# Mutating a helical minibinder against a ribonuclease P protein

The starting design was a 90-residue minibinder that rested mainly through its third and fourth helices on the ribonuclease P protein component of an unclassified Acidobacteriota bacterium.

Target sequence: MGLPPSSAGNPLTPADSGARGRTFPREARLVQRGEFDAVYRTGKRRSSSHFTVFFRANELGQSRFGFSIKKALGGAVVRNRIRRRVREIVRCHRTEIPAGWDIVIHPKSSVTRTAFAALTADLLRLLKNV

Starting binder sequence: QREREEEERLFDYLAEKMRKNMEERGEKEALEAIDKLVKLFKEGKSEEEAEELAKAKGREIAGAFFRLFMQYMPDEEEDKAWKLAKYLAR

This is the structural model for those sequences.
């Protein structure tokens, strides 16, 4: 069940979410260009069939995630769909990923033709070994 | 000098791969950004620059290059692009 808009029509909004339990708060996101640049400049890179990840240790006690979706993968609608699918993997599995890393997730073109379960397994294999 | 010429040829090759993607998508701001980056890279470093300034400039070039290649570099060229960017940032 998806989360409908928060209007007086009252979709469920879990405190923490009963229907969707897992959150991806703003402080767990890489936002600023300098934060992304630091990961690229001094970090390490790992690749799989469907993803490249760039990662760098941080001193924050939690991991932060940035998403880099290349424009060659499609127009804005396509790229936003890719971002949502990849973000959902991170959101649902965040507690399984080691803390203390700034991570940029960079999908390859194969992502658009690969089943969600396969993408999930592939990405988690990369992320659990940082 | 010869190492610099090879570095420049690799940079031009990778920049052209990105430029093609930018053109196909009509990305005018990205085309301006890659043109500026190419110009900055080819200006090189003067003999008069302090070593610290030259290193900072190289890191700025590498950062701008990373940001563009993350949007526009074809999958098959990303390893070369990453290695070049790390080299420029050393």
């Amino acid at each position: 069940m998806g989360l409908p808009p928060s209007s007086a029509g009252n979709p469920l909004t879990p405190a923490d979410s009963g229907a969707r339990g897992r959150t991806f708060p703003r402080e767990a996101r890489l936002v600023q260009r300098g934060e992304f640049d630091a990961v690229y400049r001094t970090g390490k890179r790992r690749s799989s069939s469907h993803f490249t990840v760039f990662f760098r240790a941080n001193e924050l006690g939690q991991s932060r995630f940035g998403f880099s979706i290349k424009k060659a993968l499609g127009g804005a609608v396509v790229r936003n769909r890719i971002r949502r699918r990849v973000r959902e993997i991170v959101r649902c599995h965040r507690t399984e990923i080691p803390a203390g890393w700034d991570i940029v997730i960079h999908p390859k073109s194969s992502v658009t033709r690969t089943a969600f379960a396969a993408l999930t397994a592939d990405l988690l294999r990369l992320l659990k070994n940082v | 000098q010869r190492e610099r010429e090879e570095e420049e040829r690799l940079f031009d090759y990778l920049a052209e791969k990105m430029r093609k993607n930018m053109e196909e998508r009509g990305e005018k701001e990205a085309l301006e950004a890659i043109d500026k980056l190419v110009k900055l890279f080819k200006e090189g470093k003067s003999e008069e620059e302090a070593e610290e300034l030259a290193k900072a400039k190289g890191r700025e070039i590498a950062g701008a290059f990373f940001r563009l290649f993350m949007q526009y570099m074809p999958d098959e060229e990303e390893d070369k692009a990453w290695k070049l960017a790390k080299y420029l940032a050393r």

Nothing was measured in a laboratory: every structure and every effect described here came from computational prediction.

At the centre of the interface, binder F66, M70 and W82 covered a patch formed by target Y40, R45, F54 and H106. Salt bridges surrounded this core, joining binder D75 and E78 to target K70, binder D79 to target R45, and binder R67 to target D37. The target's backbone also offered hydrogen bonds, at K71 to binder R25 and Q71, and at R41 and G43 to binder K86.

All mutations were made in the binder. Each round was compared with the parent sequence, meaning the best design up to that point.

## Round 1: R67→Q/M70→N/E78→T

With R67→Q/M70→N/E78→T, the modelled interface deteriorated. Binder M70 had lain against target Y40, F54 and H106, while binder R67 and E78 had paired with target D37 and K70. The variant could not be placed reliably, but neutral side chains cannot form those salt bridges, and a short, polar asparagine probably suited the aromatic patch poorly.

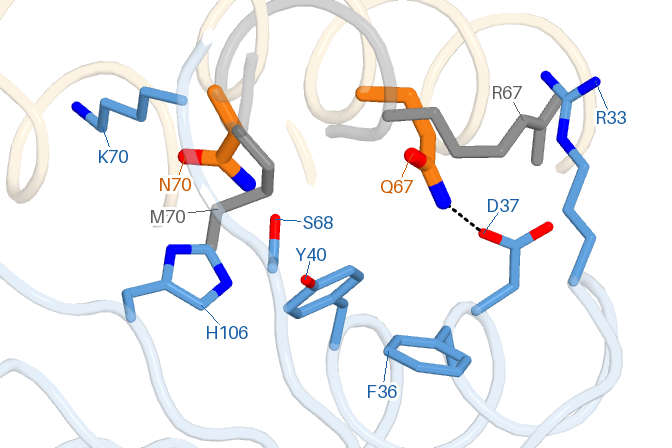
M70→N and R67→Q near target D37, Y40 and H106, with old side chains in gray, new ones in orange and target residues in blue. Throughout, dashed lines are the polar contacts of just the one model drawn; a bond that most other predictions lack is treated as absent in the text.

## Round 2: F66→Y/M70→Y/K86→F

F66→Y/M70→Y/K86→F was predicted to be severely damaging. Binder F66 and M70 had both touched target Y40, and tyrosines may have brought hydroxyl groups or bulk that this surface could not accommodate. Phenylalanine also lacks the amine with which binder K86 could bond to the target backbone. No dependable binding geometry emerged to distinguish these explanations.

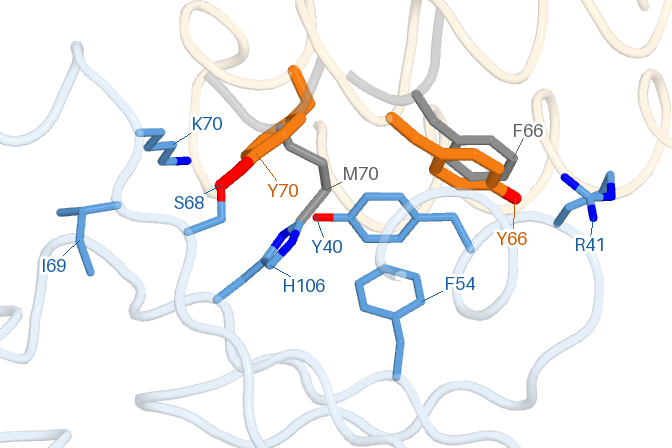
M70→Y and F66→Y beside target Y40, F54 and H106.

## Round 3: R67→F/M70→Y/M73→A

Predicted affinity was much lower for R67→F/M70→Y/M73→A. Binder R67 gave up the charge that had matched target D37, and a rigid ring replaced the flexible M70. Binder M73 had bonded to target K70 through its backbone, which alanine retains, so its part was less obvious. The new contacts remained uncertain.

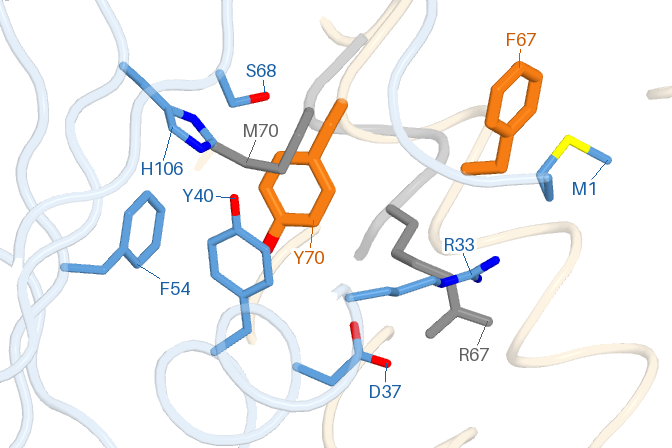
M70→Y and R67→F with target R33, D37, Y40 and F54.

## Round 4: N21→F/R67→F/D75→R

The modelled interaction became far weaker with N21→F/R67→F/D75→R. Binder N21 had only grazed target A72, but binder D75 had paired with target K70 and hydrogen-bonded to target S109. Although the variant found no clear position, arginine near target K70 and K108 would plausibly be repelled, compounding the loss of binder R67's salt bridge.

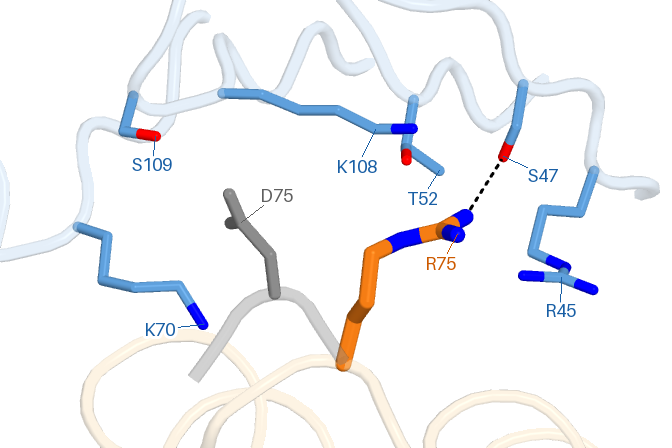
D75→R near target K70, K108 and S109.

## Round 5: N21→D/E27→F/D79→L

N21→D/E27→F/D79→L was predicted to impair binding greatly. Binder N21 and E27 had been marginal neighbours of target A72 and K71, whereas binder D79 had formed a salt bridge with target R45. Leucine's inability to keep that pairing offered the simplest explanation, though no trustworthy complex was available to support it.

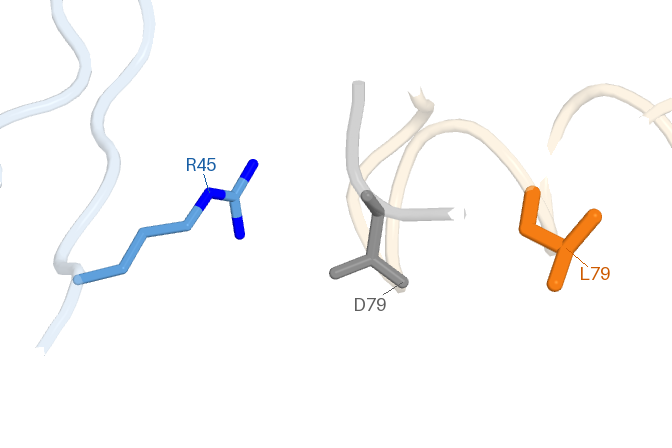
D79→L beside target R45, with the variant overlaid on the parent's pose.

## Round 6: R25→A/F66→V/D75→L

The modelled interface deteriorated sharply under R25→A/F66→V/D75→L. Alanine could not reproduce binder R25's hydrogen bond to the target K71 backbone, valine offered less reach toward target Y40, and leucine had no charge for target K70. Any of these changes could have contributed, and the binder's placement was left unresolved.

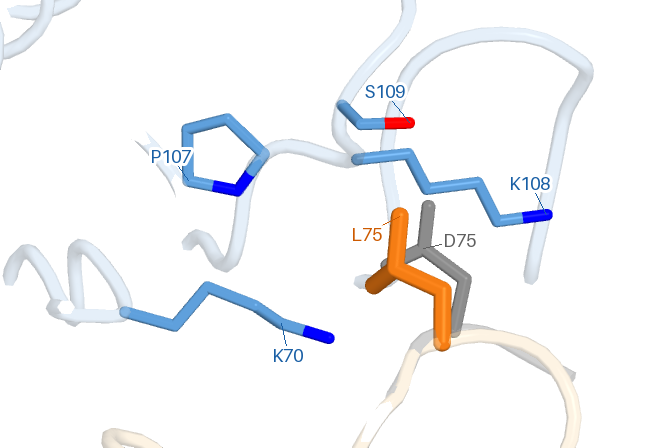
D75→L superimposed on the parent's pose, near target K70, K108 and S109.

## Round 7: R25→Y/R67→Y/Q71→Y

R25→Y/R67→Y/Q71→Y gave much lower predicted affinity. Binder R25 and Q71 had held the backbone of target K71, and binder R67 had lain against target R33 while pairing with D37. Bulky, neutral rings may have fitted these polar surroundings poorly, but their contacts could not be established. The starting design remained the parent sequence.

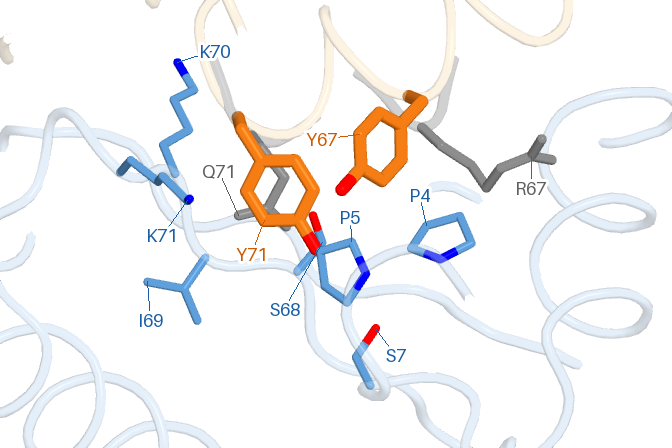
Q71→Y and R67→Y, shown with target P4, P5, S7 and S68 through K71.

## Round 8: A64→P/F66→M/D75→P

With A64→P/F66→M/D75→P, the modelled interface improved, and the variant became the parent sequence. Binder P64 rested on target D37, where alanine had made no lasting contact. Binder M66 reached target F54 as well as Y40, perhaps because a flexible chain followed the aromatic surface better than a ring.

Neighbouring contacts shifted too. Binder R67 gained packing on target Y40, while binder M70 left that ring, met target T52 and formed a hydrogen bond from its backbone to target K70. In exchange, binder P75 kept none of the aspartate's contacts, and binder E78 lost its links to target K70 and H106. Better central packing apparently outweighed these polar losses, although no single mutation could be credited.

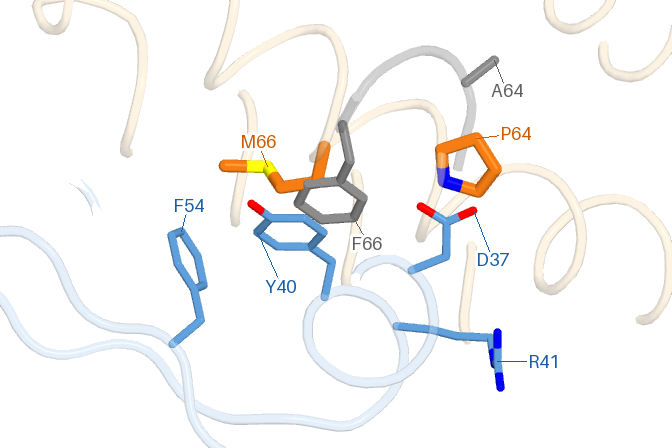
F66→M and A64→P with target D37, Y40, R41 and F54.

## Round 9: R25→E/Q71→L/M73→G

R25→E/Q71→L/M73→G was predicted to be highly damaging. In the new parent sequence, binder Q71 hydrogen-bonded to target S68 and the backbones of I69 and K71, with binder R25 and M73 holding the same stretch. Leucine has no polar side chain, glutamate reversed a charge, and glycine may have loosened the binder's loop. Without a reliable complex, their effects remained conjectural.

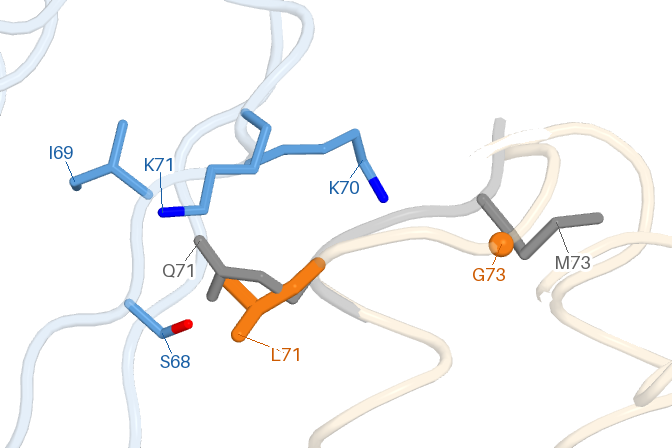
Q71→L and M73→G overlaid on the parent's pose beside target S68 through K71.

## Round 10: F41→Q/R59→Q/Q71→L

F41→Q/R59→Q/Q71→L made the modelled interaction far weaker. Of these binder residues, only Q71 had been closely engaged: R59 merely brushed target R41, and binder F41, in the second helix, had no persistent target contact. Losing that phenylalanine might have disturbed the binder's own packing, but the variant's position was too uncertain to reveal a cause.

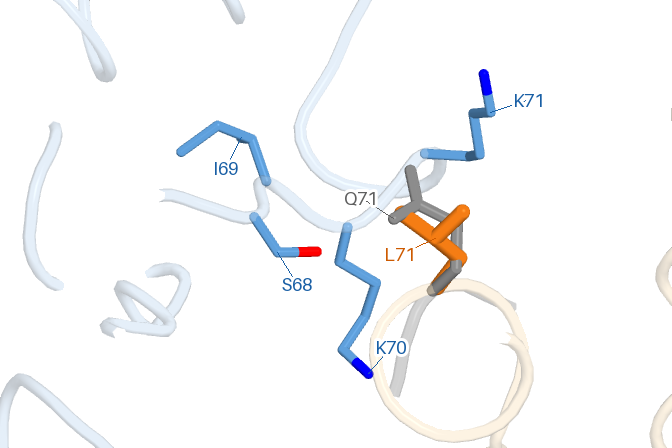
Q71→L near target S68, I69 and K71, with the variant set onto the parent's pose.

## Round 11: A62→E/M66→L/Q71→D

Predicted affinity fell steeply with A62→E/M66→L/Q71→D. Binder A62 had lain at the fringe of target R41, yet offering that arginine an acid produced no settled complex. Branched leucine may have failed to span target Y40 and F54 as methionine had, and aspartate may have been too short to preserve binder Q71's side-chain bonds.

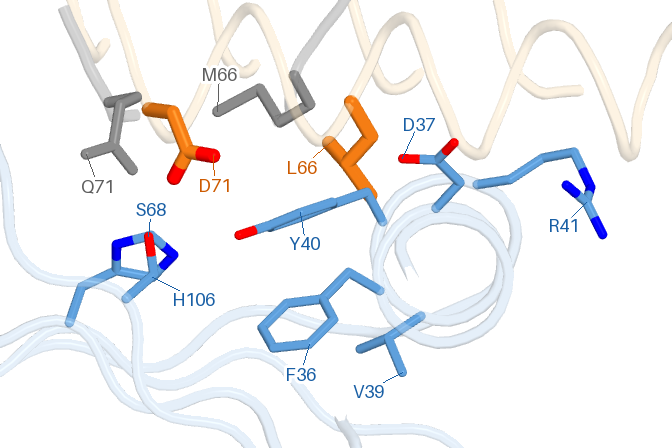
Q71→D and M66→L with target Y40, R41, S68 and H106.

## Round 12: R59→Q/Q71→L/R90→Q

R59→Q/Q71→L/R90→Q was predicted to impair binding severely. Binder L71 kept the backbone hydrogen bond and packing with target K71 but lost the bonds to target S68 and I69. Binder Q59 only skimmed target R41, as arginine had, and position 90 made no regular target contact in either form. The lost bonds thus had no visible replacement, though they need not have accounted for so large a decline.

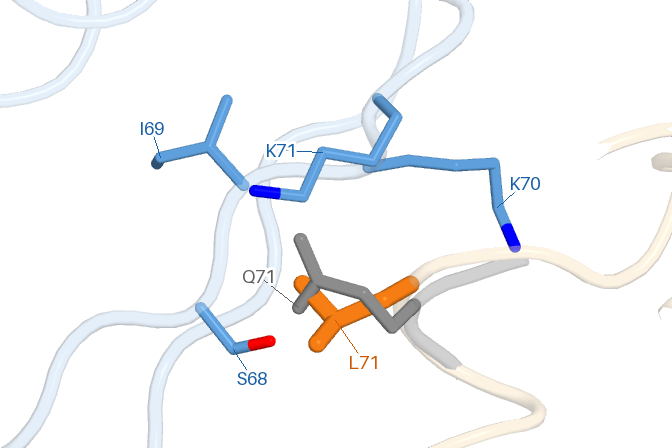
Q71→L beside target S68, I69, K70 and K71.

## Round 13: E29→G/R67→P/A89→L

After E29→G/R67→P/A89→L, the modelled interface deteriorated greatly. Binder R67 had touched target R33, D37 and Y40, binder A89 had packed against target R41, and binder E29 had no stable partner on the target. The new arrangement was indeterminate. Proline removed the arginine's charge and may have distorted the third helix between M66 and M70.

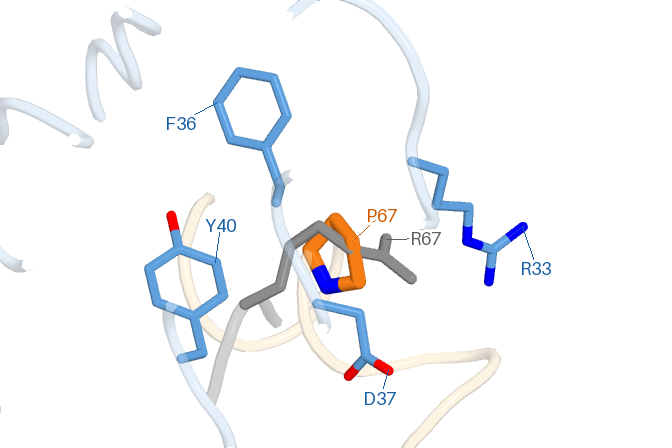
R67→P among target R33, F36, D37 and Y40.

## Round 14: G63→Y/P64→Y/M73→D

A far weaker modelled interaction followed G63→Y/P64→Y/M73→D. Binder G63 had lightly approached target D37, Y40 and R41, and binder P64 had rested on that same aspartate. Tyrosines probably crowded this close approach, although no firm placement confirmed it. Any attraction between binder D73 and target K70 was evidently insufficient.

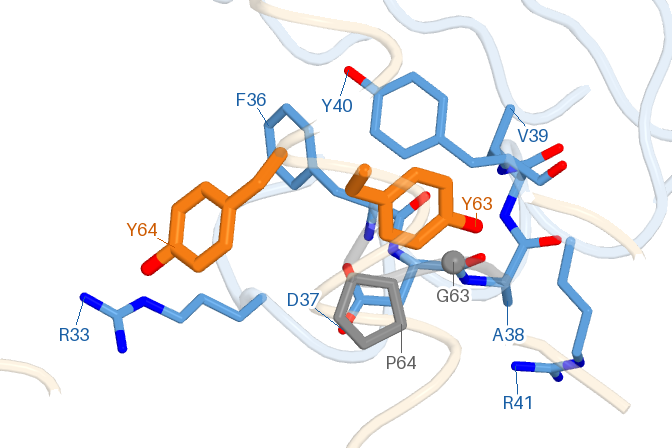
G63→Y and P64→Y superimposed on the parent's pose near target D37, Y40 and R41.

## Round 15: P64→D/R67→M/D79→R

P64→D/R67→M/D79→R was predicted to be very damaging. The variant had no well-defined position, but in the parent's geometry binder D64 would face target D37, and binder R79 would face target R45. Both are like-charge pairings, and methionine also removed binder R67's salt bridge, making electrostatic mismatch a likely cause.

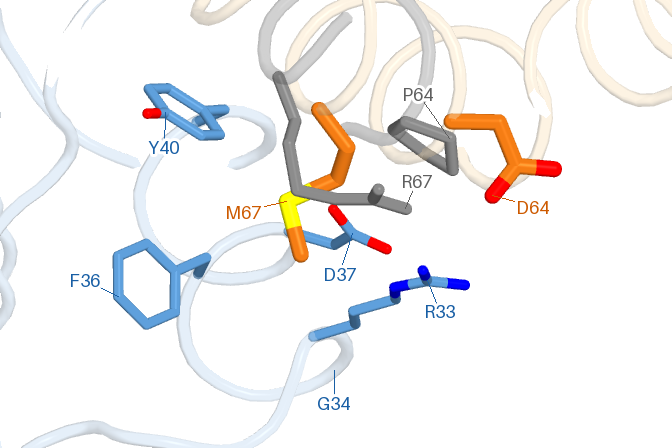
R67→M and P64→D overlaid on the parent's pose beside target R33, D37 and Y40.

## Round 16: E27→Q/G63→N/W82→Q

For E27→Q/G63→N/W82→Q, predicted affinity was far lower. Binder W82 had spread across target Y40, G43, K44, R45 and F54, a surface that glutamine could hardly cover. Added bulk at binder position 63 may also have mattered, whereas E27 had been peripheral. The replacements' contacts could not be assigned.

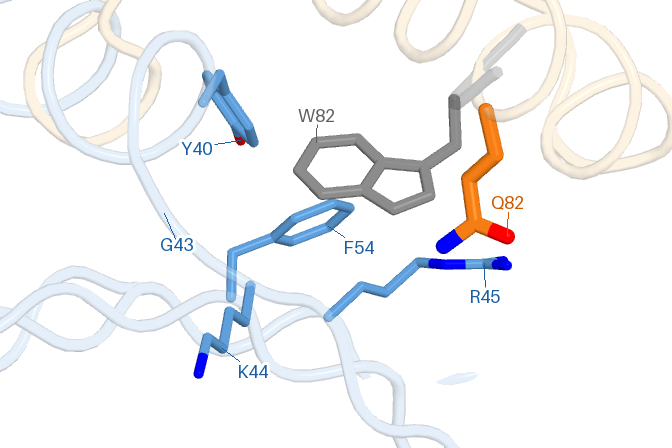
W82→Q set onto the parent's pose, with target Y40, R45 and F54.

## Round 17: K45→V/R59→Q/Q71→L

The modelled interaction became far stronger with K45→V/R59→Q/Q71→L, and these mutations were kept. Binder Q59 now packed against target R41 and hydrogen-bonded to it, plausibly an easier approach for a neutral amide than for another arginine. Binder L71 retained only the backbone bond to target K71, and binder position 45, in a loop, had no consistent target contact before or after.

The same R59→Q/Q71→L pair had fared badly alongside F41→Q or R90→Q. The difference therefore lay in gaining binder V45, retaining F41 and R90, or both. The contacts did not explain this dependence, which may have involved the binder's own conformation.

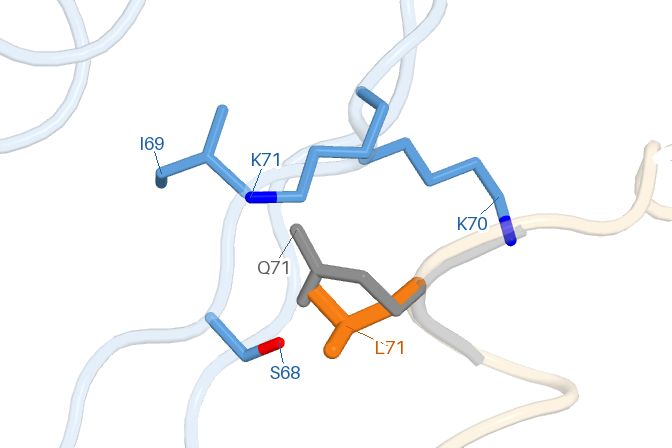
Q71→L with target S68 through K71.

## The resulting design and the target's preferences

The best design came from round 17 and carried K45→V/R59→Q/A64→P/F66→M/Q71→L/D75→P. Its predicted interface was well defined and far better than that of the starting design.

Final binder sequence: QREREEEERLFDYLAEKMRKNMEERGEKEALEAIDKLVKLFKEGVSEEEAEELAKAKGQEIAGPFMRLFMLYMPPEEEDKAWKLAKYLAR

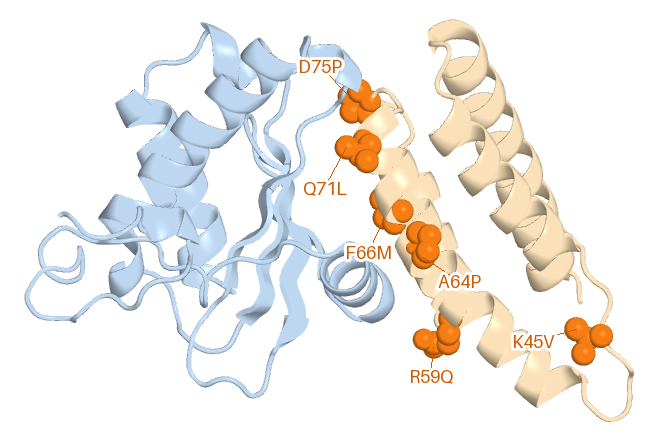
The whole final complex, with the target in pale blue, the binder in pale orange and side chains that differ from the start as orange spheres.

The predictions favored a flexible nonpolar centre, with binder M66 on target Y40 and F54 and binder M70 on target T52, F54 and H106, beside the broad ring of binder W82. Around it they favored complementary charges: binder R67 for target D37, and binder E78 and D79 for target R45. Target R41 was met by a neutral amide at binder position 59, a small alanine at 89 and a lysine at 86 that bonded to its backbone. The binder's backbone at 70, 71 and 73 held target K70 and K71, assisted by binder R25 and Y72.

The predictions disfavored combinations that enlarged binder positions 63 and 64, replaced R67, M70 or W82, or removed the acid at 79. Glutamine at 71 and aspartate at 75 were dispensable in some combinations despite their polar contacts. Because mutations always came in groups, each preference is best treated as dependent on the rest of the binder, including residues away from the interface.